Q: How does a helical minibinder grip a site where oily side chains lie beside a charged arginine and polar backbone? The target is a KfrB domain-containing protein from Nitrosospira.

Target sequence: MSQDTAPKKQRILVMNGQRLIQTDEDGKWVTQKVGKAGSLKPGIYAAYMATDADKALQHTGIVFHIDERYVYLQEPHGNTRHPLKAFDAVPENGKTICITYEAGRALTTAVVLSPTHKLTR

Starting binder: SLEEEIKIAIYKMQKFLERIVRNNALTEESIAKYERMMEIKQKIRATKDEAEKRRLLAELRRVINQ

In silico complex, binder last:
Amino acid sequence: MSQDTAPKKQRILVMNGQRLIQTDEDGKWVTQKVGKAGSLKPGIYAAYMATDADKALQHTGIVFHIDERYVYLQEPHGNTRHPLKAFDAVPENGKTICITYEAGRALTTAVVLSPTHKLTR
Amino acid sequence: SLEEEIKIAIYKMQKFLERIVRNNALTEESIAKYERMMEIKQKIRATKDEAEKRRLLAELRRVINQ
């Protein structure tokens, strides 16, 4: 049982109102769970490409996946992963949030689009 | 400029994604193509060397146009 050294790659496909949680099983992507997309835009969210968040920076993006170790955020510059245990309250998939760190704790703020809010490119 | 060319290529990546989603064409082939684009984009953002950025941009353009 190889549970401790080679975590399987994960990706999330969002289509037709659904989130397909997939893992790479011996070179083939297998859907392990299906959930609701909520407010996530259709697309491909490559959790396996996420990098460890630089805790010195402010991170703004869309929460697209949460597993037992990380919260995954899609940012304009790339996907980041944030230690789950750093959060007092677990963020919700589909939410756009701003994460900052203070003394190793993840502080979150909801981001609400307004008429004057500039869309990211 | 190089940075403007990179922005245009990234825009084309996004349009490719929007097209395959709109056309219900999320196949293993189209997903793999987009993931390759993302990998190249990540390498472009990670390097400071202009010659390497230009090489990676050319590769990104080739993948986009396949």

A: It has to cover nonpolar surface while finding partners for any polar groups it buries. At the start, its first helix and the following loop meet target M15, P42, G43 and I44, while its second helix runs past target R11, L13, Y48, M49 and H77. These structures and outcomes are all computed, and none of the binders has been made or measured.

Q: The first trial is L17H. Does it weaken the interaction with the target?

A: No, the predicted interaction tightens greatly. The leucine, in the binder's first helix, rests against target G43 and I44. Histidine keeps both contacts and adds a hydrogen bond to the I44 backbone, although binder I31 loses contact with target R11. Pairing with a backbone group, which leucine's side chain cannot do, may explain the gain. L17H carries forward, and each trial starts from and is compared with the best design so far.

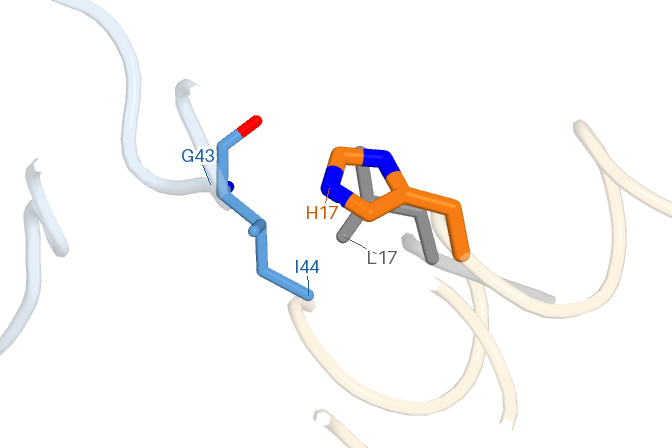
L17H beside target G43 and I44, with the old side chain gray, the new one orange and target residues blue. Dashes in these pictures mark polar contacts in a single prediction; the discussion ignores those that don't recur across predictions.

Q: Does L26I make a better or a worse binder?

A: A worse one, by prediction. The leucine in the binder's loop lies against target M15 and I44, whereas isoleucine only grazes them and V14. Branching closer to the backbone probably fills this space less well. Binder I31 regains contact with target R11, but leucine stays.

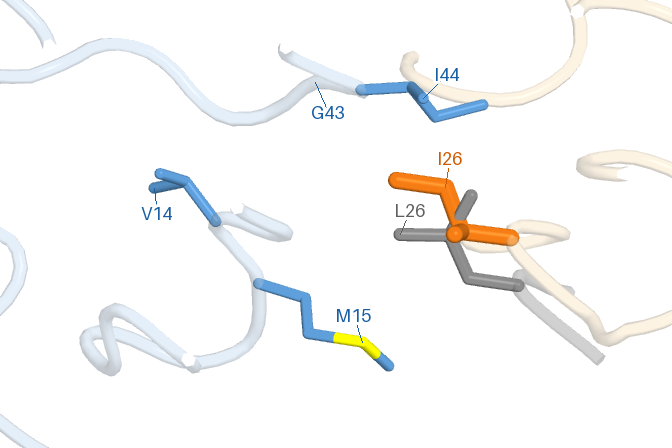
L26I with target V14, M15, G43 and I44.

Q: What happens to binding with R45Y?

A: It likely goes up. In the best design so far, this second-helix arginine only brushes target H77. Tyrosine settles against it, plausibly because a flat ring suits the histidine. Binder E35 also gains a hydrogen bond to target Y48, binder K41 gains one to the backbone of target P76, and binder I31 meets target R11 again. R45Y is kept.

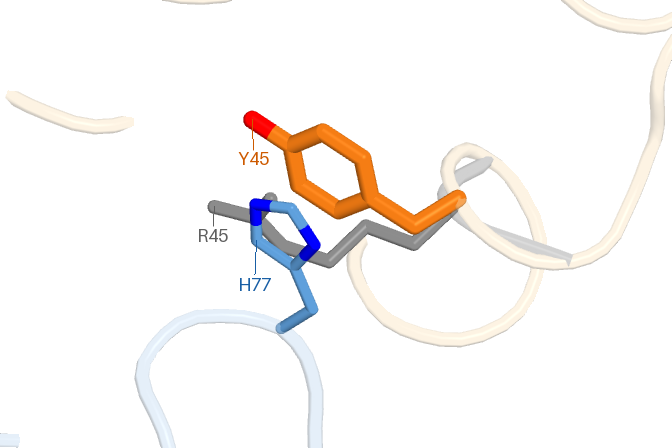
R45Y beside target H77, with the old binder laid onto the new pose.

Q: Does E35W weaken the interaction?

A: Yes, it is predicted to weaken it severely. The glutamate, in the binder's second helix, forms a salt bridge with target R11, hydrogen-bonds to Y48 and lies against Y48 and M49. With tryptophan there is no reliable bound arrangement to interpret. Lost charge and added bulk could both contribute, and the change is dropped.

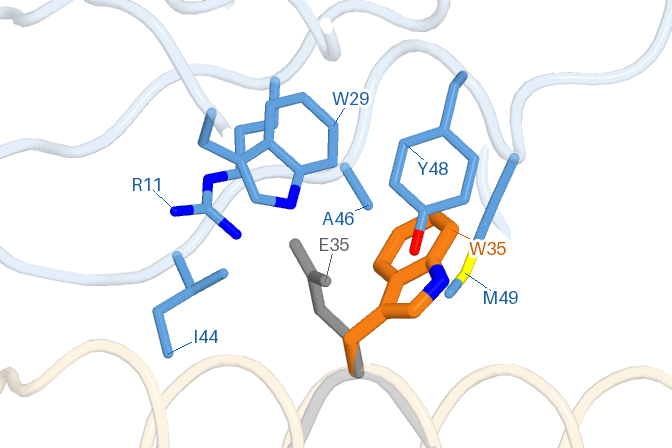
E35W laid onto the earlier design's pose, near target R11, W29, Y48 and M49.

Q: Is the binder better or worse with I31M?

A: It is predicted to be worse. At this second-helix position, both side chains touch target R11, L13 and I44. Elsewhere, target I44 loses contact with binder H17 and gains it with binder E35. The longer, more flexible methionine may unsettle the packing around it, so isoleucine remains.

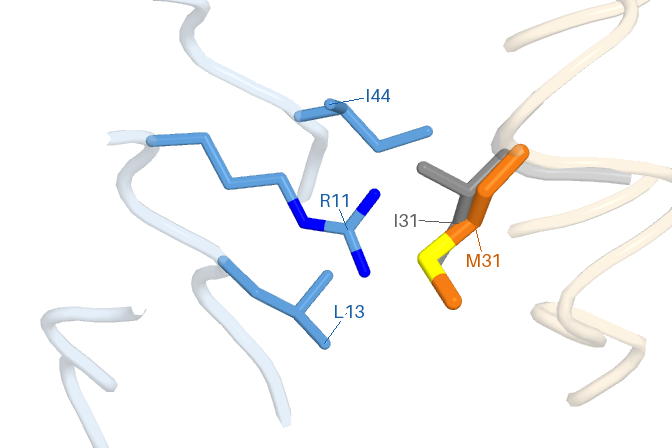
I31M against target R11, L13 and I44.

Q: And what happens to binding with I31V?

A: It likely stays put. Valine still reaches target R11, L13 and I44. It is a carbon smaller than isoleucine but branches in the same place, which suggests that a compact, branched shape is enough here. With no clear gain, the change is not adopted.

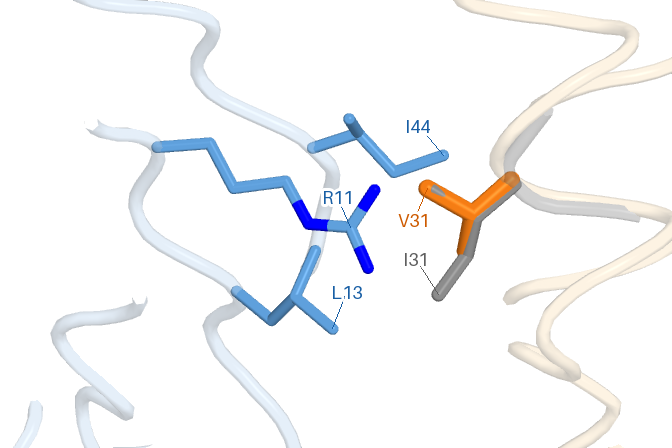
I31V against target R11, L13 and I44.

Q: Does E35Y loosen the interaction?

A: Yes, the predicted loss is large, and the binder cannot be placed with confidence. Tyrosine can form hydrogen bonds, but it is bulky and lacks the negative charge that pairs with target R11. A hydroxyl on a ring is apparently no substitute, so glutamate stays.

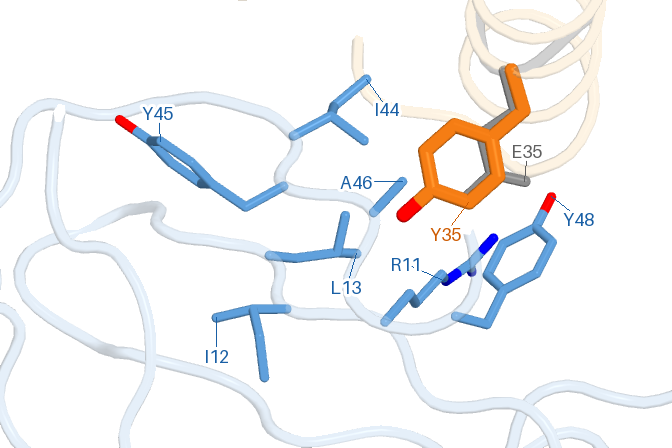
E35Y near target R11, L13, I44 and Y48.

Q: Does E35D give a better or a worse binder?

A: A far worse one in the prediction, again with no dependable bound structure. Aspartate keeps the charge but is one methylene shorter. Taken with the aromatic replacements, this suggests that the position needs both a carboxylate and glutamate's reach to engage target R11 and Y48. Binder E35 is retained.

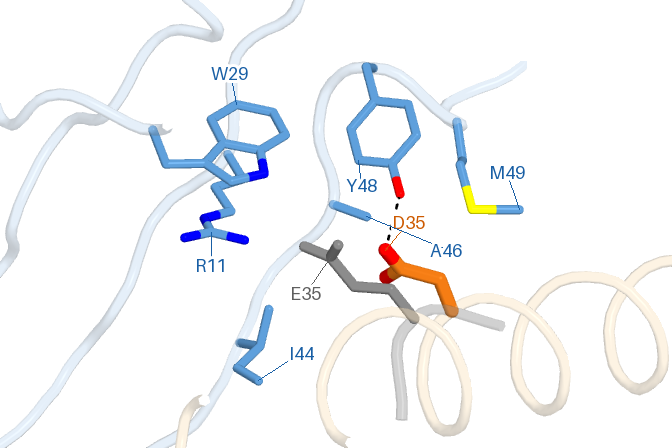
E35D near target R11, W29, Y48 and M49.

Q: What does V21Y do to binding?

A: It likely goes down. The first-helix valine sits against target P42. Tyrosine touches target M15, P42 and G43 and hydrogen-bonds to the backbone of V14 and G43, but binder L26 loses its hold on target M15. The ring may be crowding the binder's own loop, at a cost the new contacts do not repay. Valine stays.

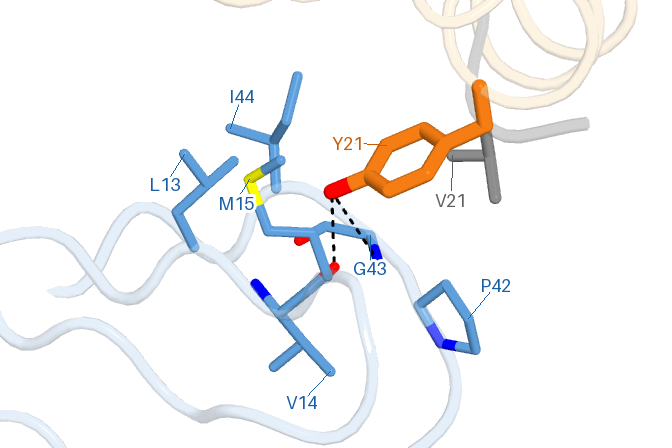
V21Y with target V14, M15, P42 and G43.

Q: Does L26F weaken the interaction?

A: No, the modelled interaction tightens. Phenylalanine preserves the loop's contacts with target M15 and I44 and extends to G43, while binder N24 gains a hydrogen bond to target N16. A broad ring probably covers this patch more fully than leucine, where isoleucine hardly reaches it. L26F joins L17H/R45Y in the best design so far.

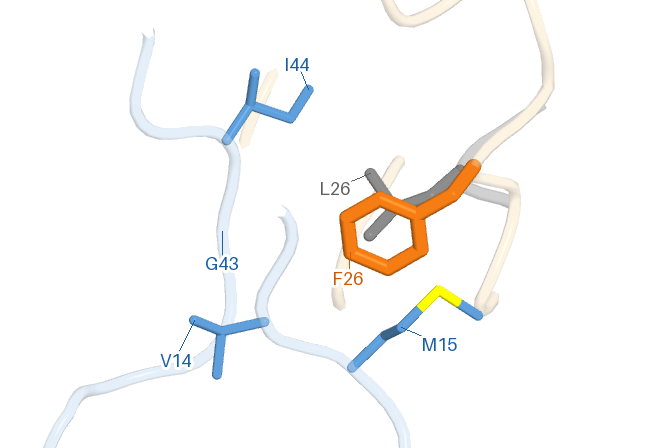
L26F with target V14, M15, G43 and I44.

Q: Is V21P a better or a worse binder?

A: Worse, as computed. Proline still meets target P42, but binder N24 loses its hydrogen bond to target N16, and binder E39 loses a contact with target M49. Proline lacks the backbone hydrogen that helps hold a helix together, so it may distort the approach to the loop. It is not kept.

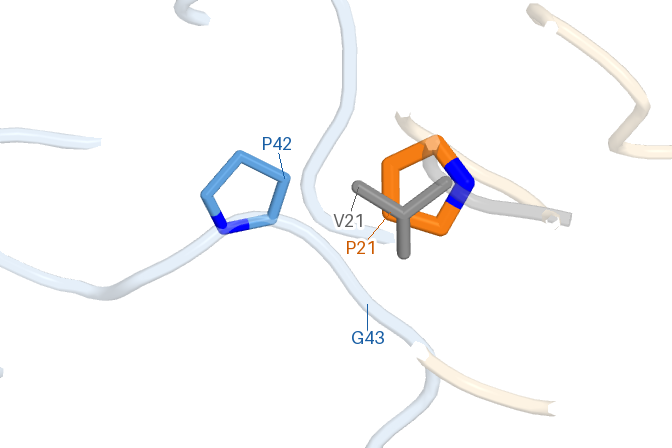
V21P beside target P42 and G43.

Q: What happens to binding in the K41R variant?

A: It likely holds steady. The second-helix lysine hydrogen-bonds to the backbone of target P76, while arginine only skims P76 and H77. That bond therefore seems to contribute little, at least when the positive charge is preserved. Lysine stays.

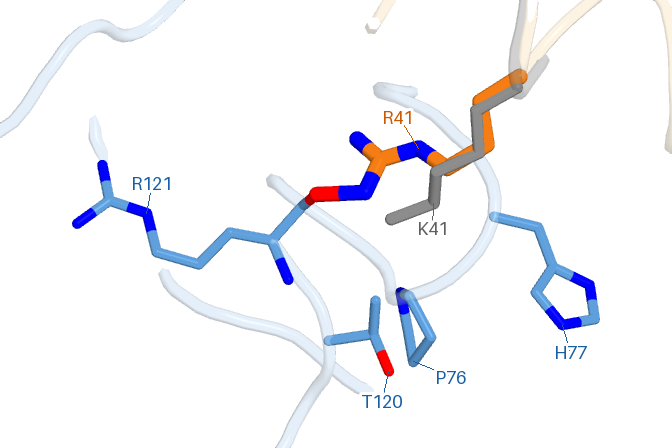
K41R near target P76, H77, T120 and R121.

Q: Does I10V weaken the interaction?

A: No, the predicted interaction is essentially unaffected. This first-helix isoleucine has no consistent contact with the target, and valine makes only a glancing one with target T120. The position seems peripheral enough to tolerate a small trim, which is not carried forward.

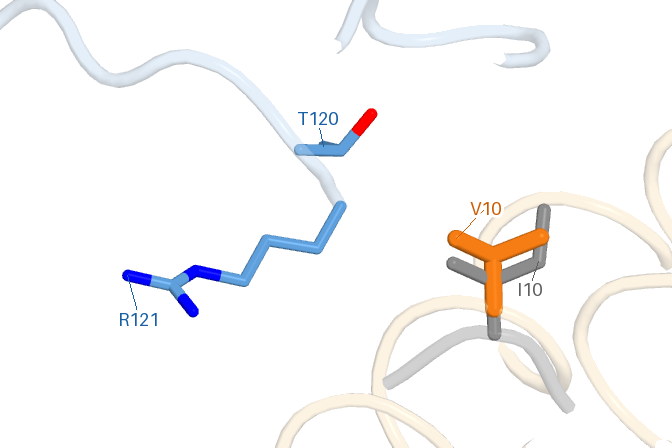
I10V near target T120 and R121.

Q: Does I20L leave the binder better or worse?

A: Worse, according to the prediction. Either side chain only brushes target I44 from the first helix, so the local contacts do not explain it. Farther off, binder F26 gains contact with target L13, and binder E28 loses its salt bridge to target R11. A shift in how the binder sits may be responsible. Isoleucine remains.

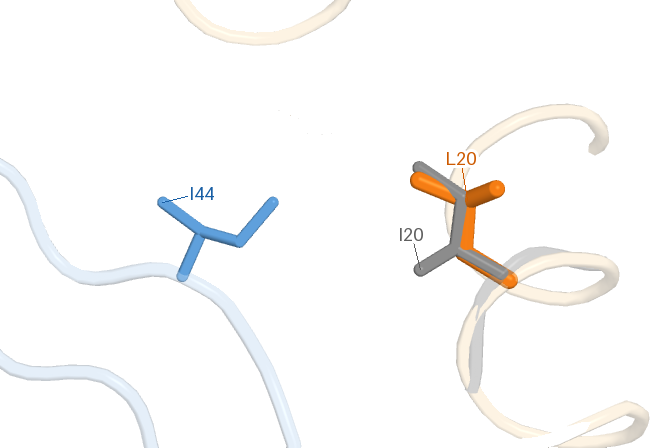
I20L beside target I44.

Q: What becomes of binding with V21S?

A: It likely falls sharply. Serine still touches target P42, but a small polar side chain is probably a poor match for that nonpolar ring. Once more, binder F26 picks up target L13 while binder E28 loses its salt bridge to target R11. Valine stays, having outperformed tyrosine, proline and serine.

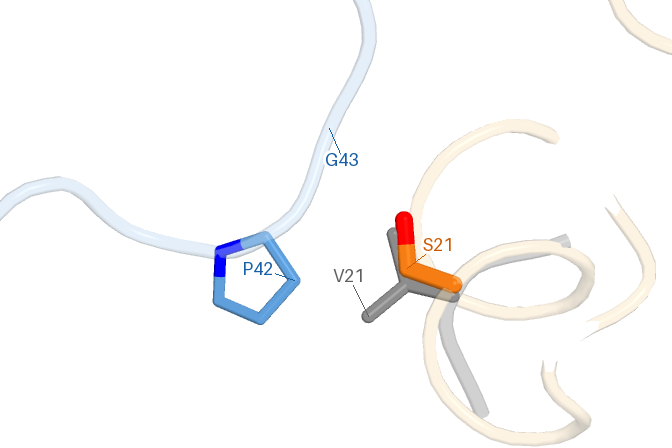
V21S beside target P42 and G43.

Q: Does H17L, which restores the starting residue, weaken the interaction?

A: No, the computed interaction is about the same. Leucine keeps contact with target I44 but gives up G43 and the backbone hydrogen bond. These contacts do not explain why histidine helps so much in the starting design yet is dispensable here. Perhaps L26F/R45Y now supplies enough support without it. The best design so far keeps histidine.

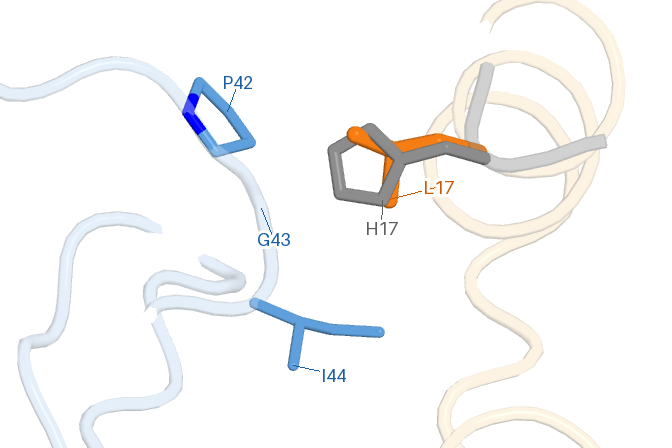
H17L with target P42, G43 and I44.

Q: Does Q14E make the binder better or worse?

A: Neither, as it is predicted to stay comparable. The first-helix glutamine has no lasting target contact, while glutamate lies against target R121. Binder Y34 and K41 also gain hydrogen bonds to that residue, the latter to its backbone. R121 ends the target chain shown and may be too mobile to offer much grip. Glutamine remains.

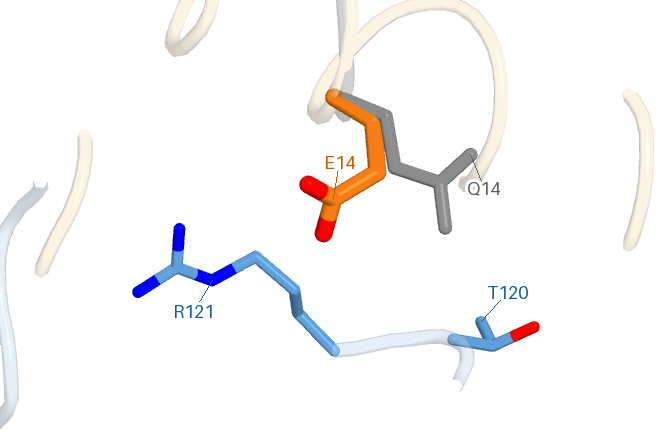
Q14E near target T120 and R121.

Q: What happens to binding with Q14K?

A: It likely stays where it is. Lysine, like glutamine, finds no steady partner on the target. Neutral, negative and positive side chains fare alike, suggesting that charge matters little at this position. The change is not adopted.

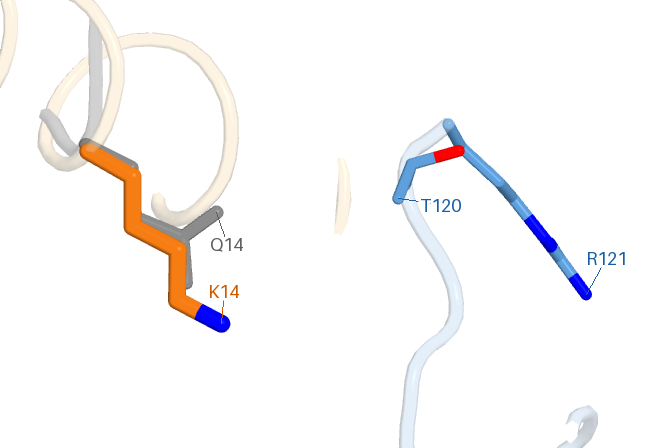
Q14K near target T120 and R121.

Q: Which design is best overall?

A: L17H/L26F/R45Y, which is predicted to bind far better than the start and has a confidently modelled interface.

Final binder: SLEEEIKIAIYKMQKFHERIVRNNAFTEESIAKYERMMEIKQKIYATKDEAEKRRLLAELRRVINQ

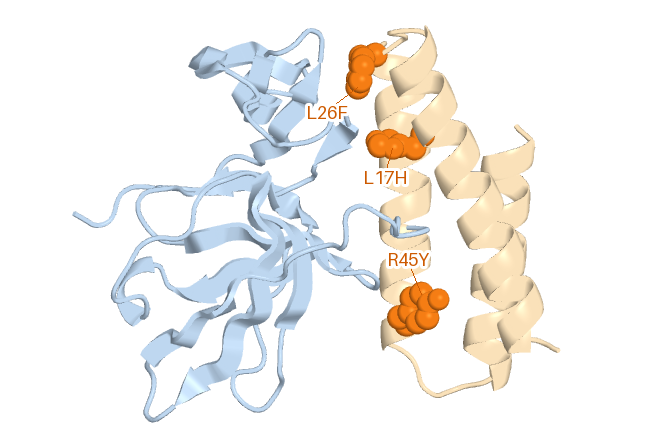
The whole final complex, with the target pale blue, the binder pale orange and the side chains of L17H/L26F/R45Y as orange spheres.

Q: So what does this target want from a binder?

A: The predictions favor glutamate at binder position 35, with the charge and length to engage target R11 and Y48. Binder E28 also pairs with that arginine and may add support, though no trial isolates it. Around this polar anchor, they favor nonpolar side chains of fitting shape: valine at binder 21 against target P42, phenylalanine at binder 26 over target M15, G43 and I44, and isoleucine or valine at binder 31 against target R11, L13 and I44. Tyrosine at binder 45 suits target H77. Histidine at binder 17 offers a hydrogen bond to the target backbone, though leucine does about as well once L26F/R45Y is present.

The predictions argue most strongly against shortening binder E35, replacing it with an aromatic ring, or putting serine at binder 21. They also disfavor V21Y, V21P, I31M and even the isomer swaps L26I and I20L. The changes tried at binder 10, 14 and 41 make little difference. Overall, the predictions favor a close fit around target I44 and a well-placed charge at target R11 over simply adding contacts.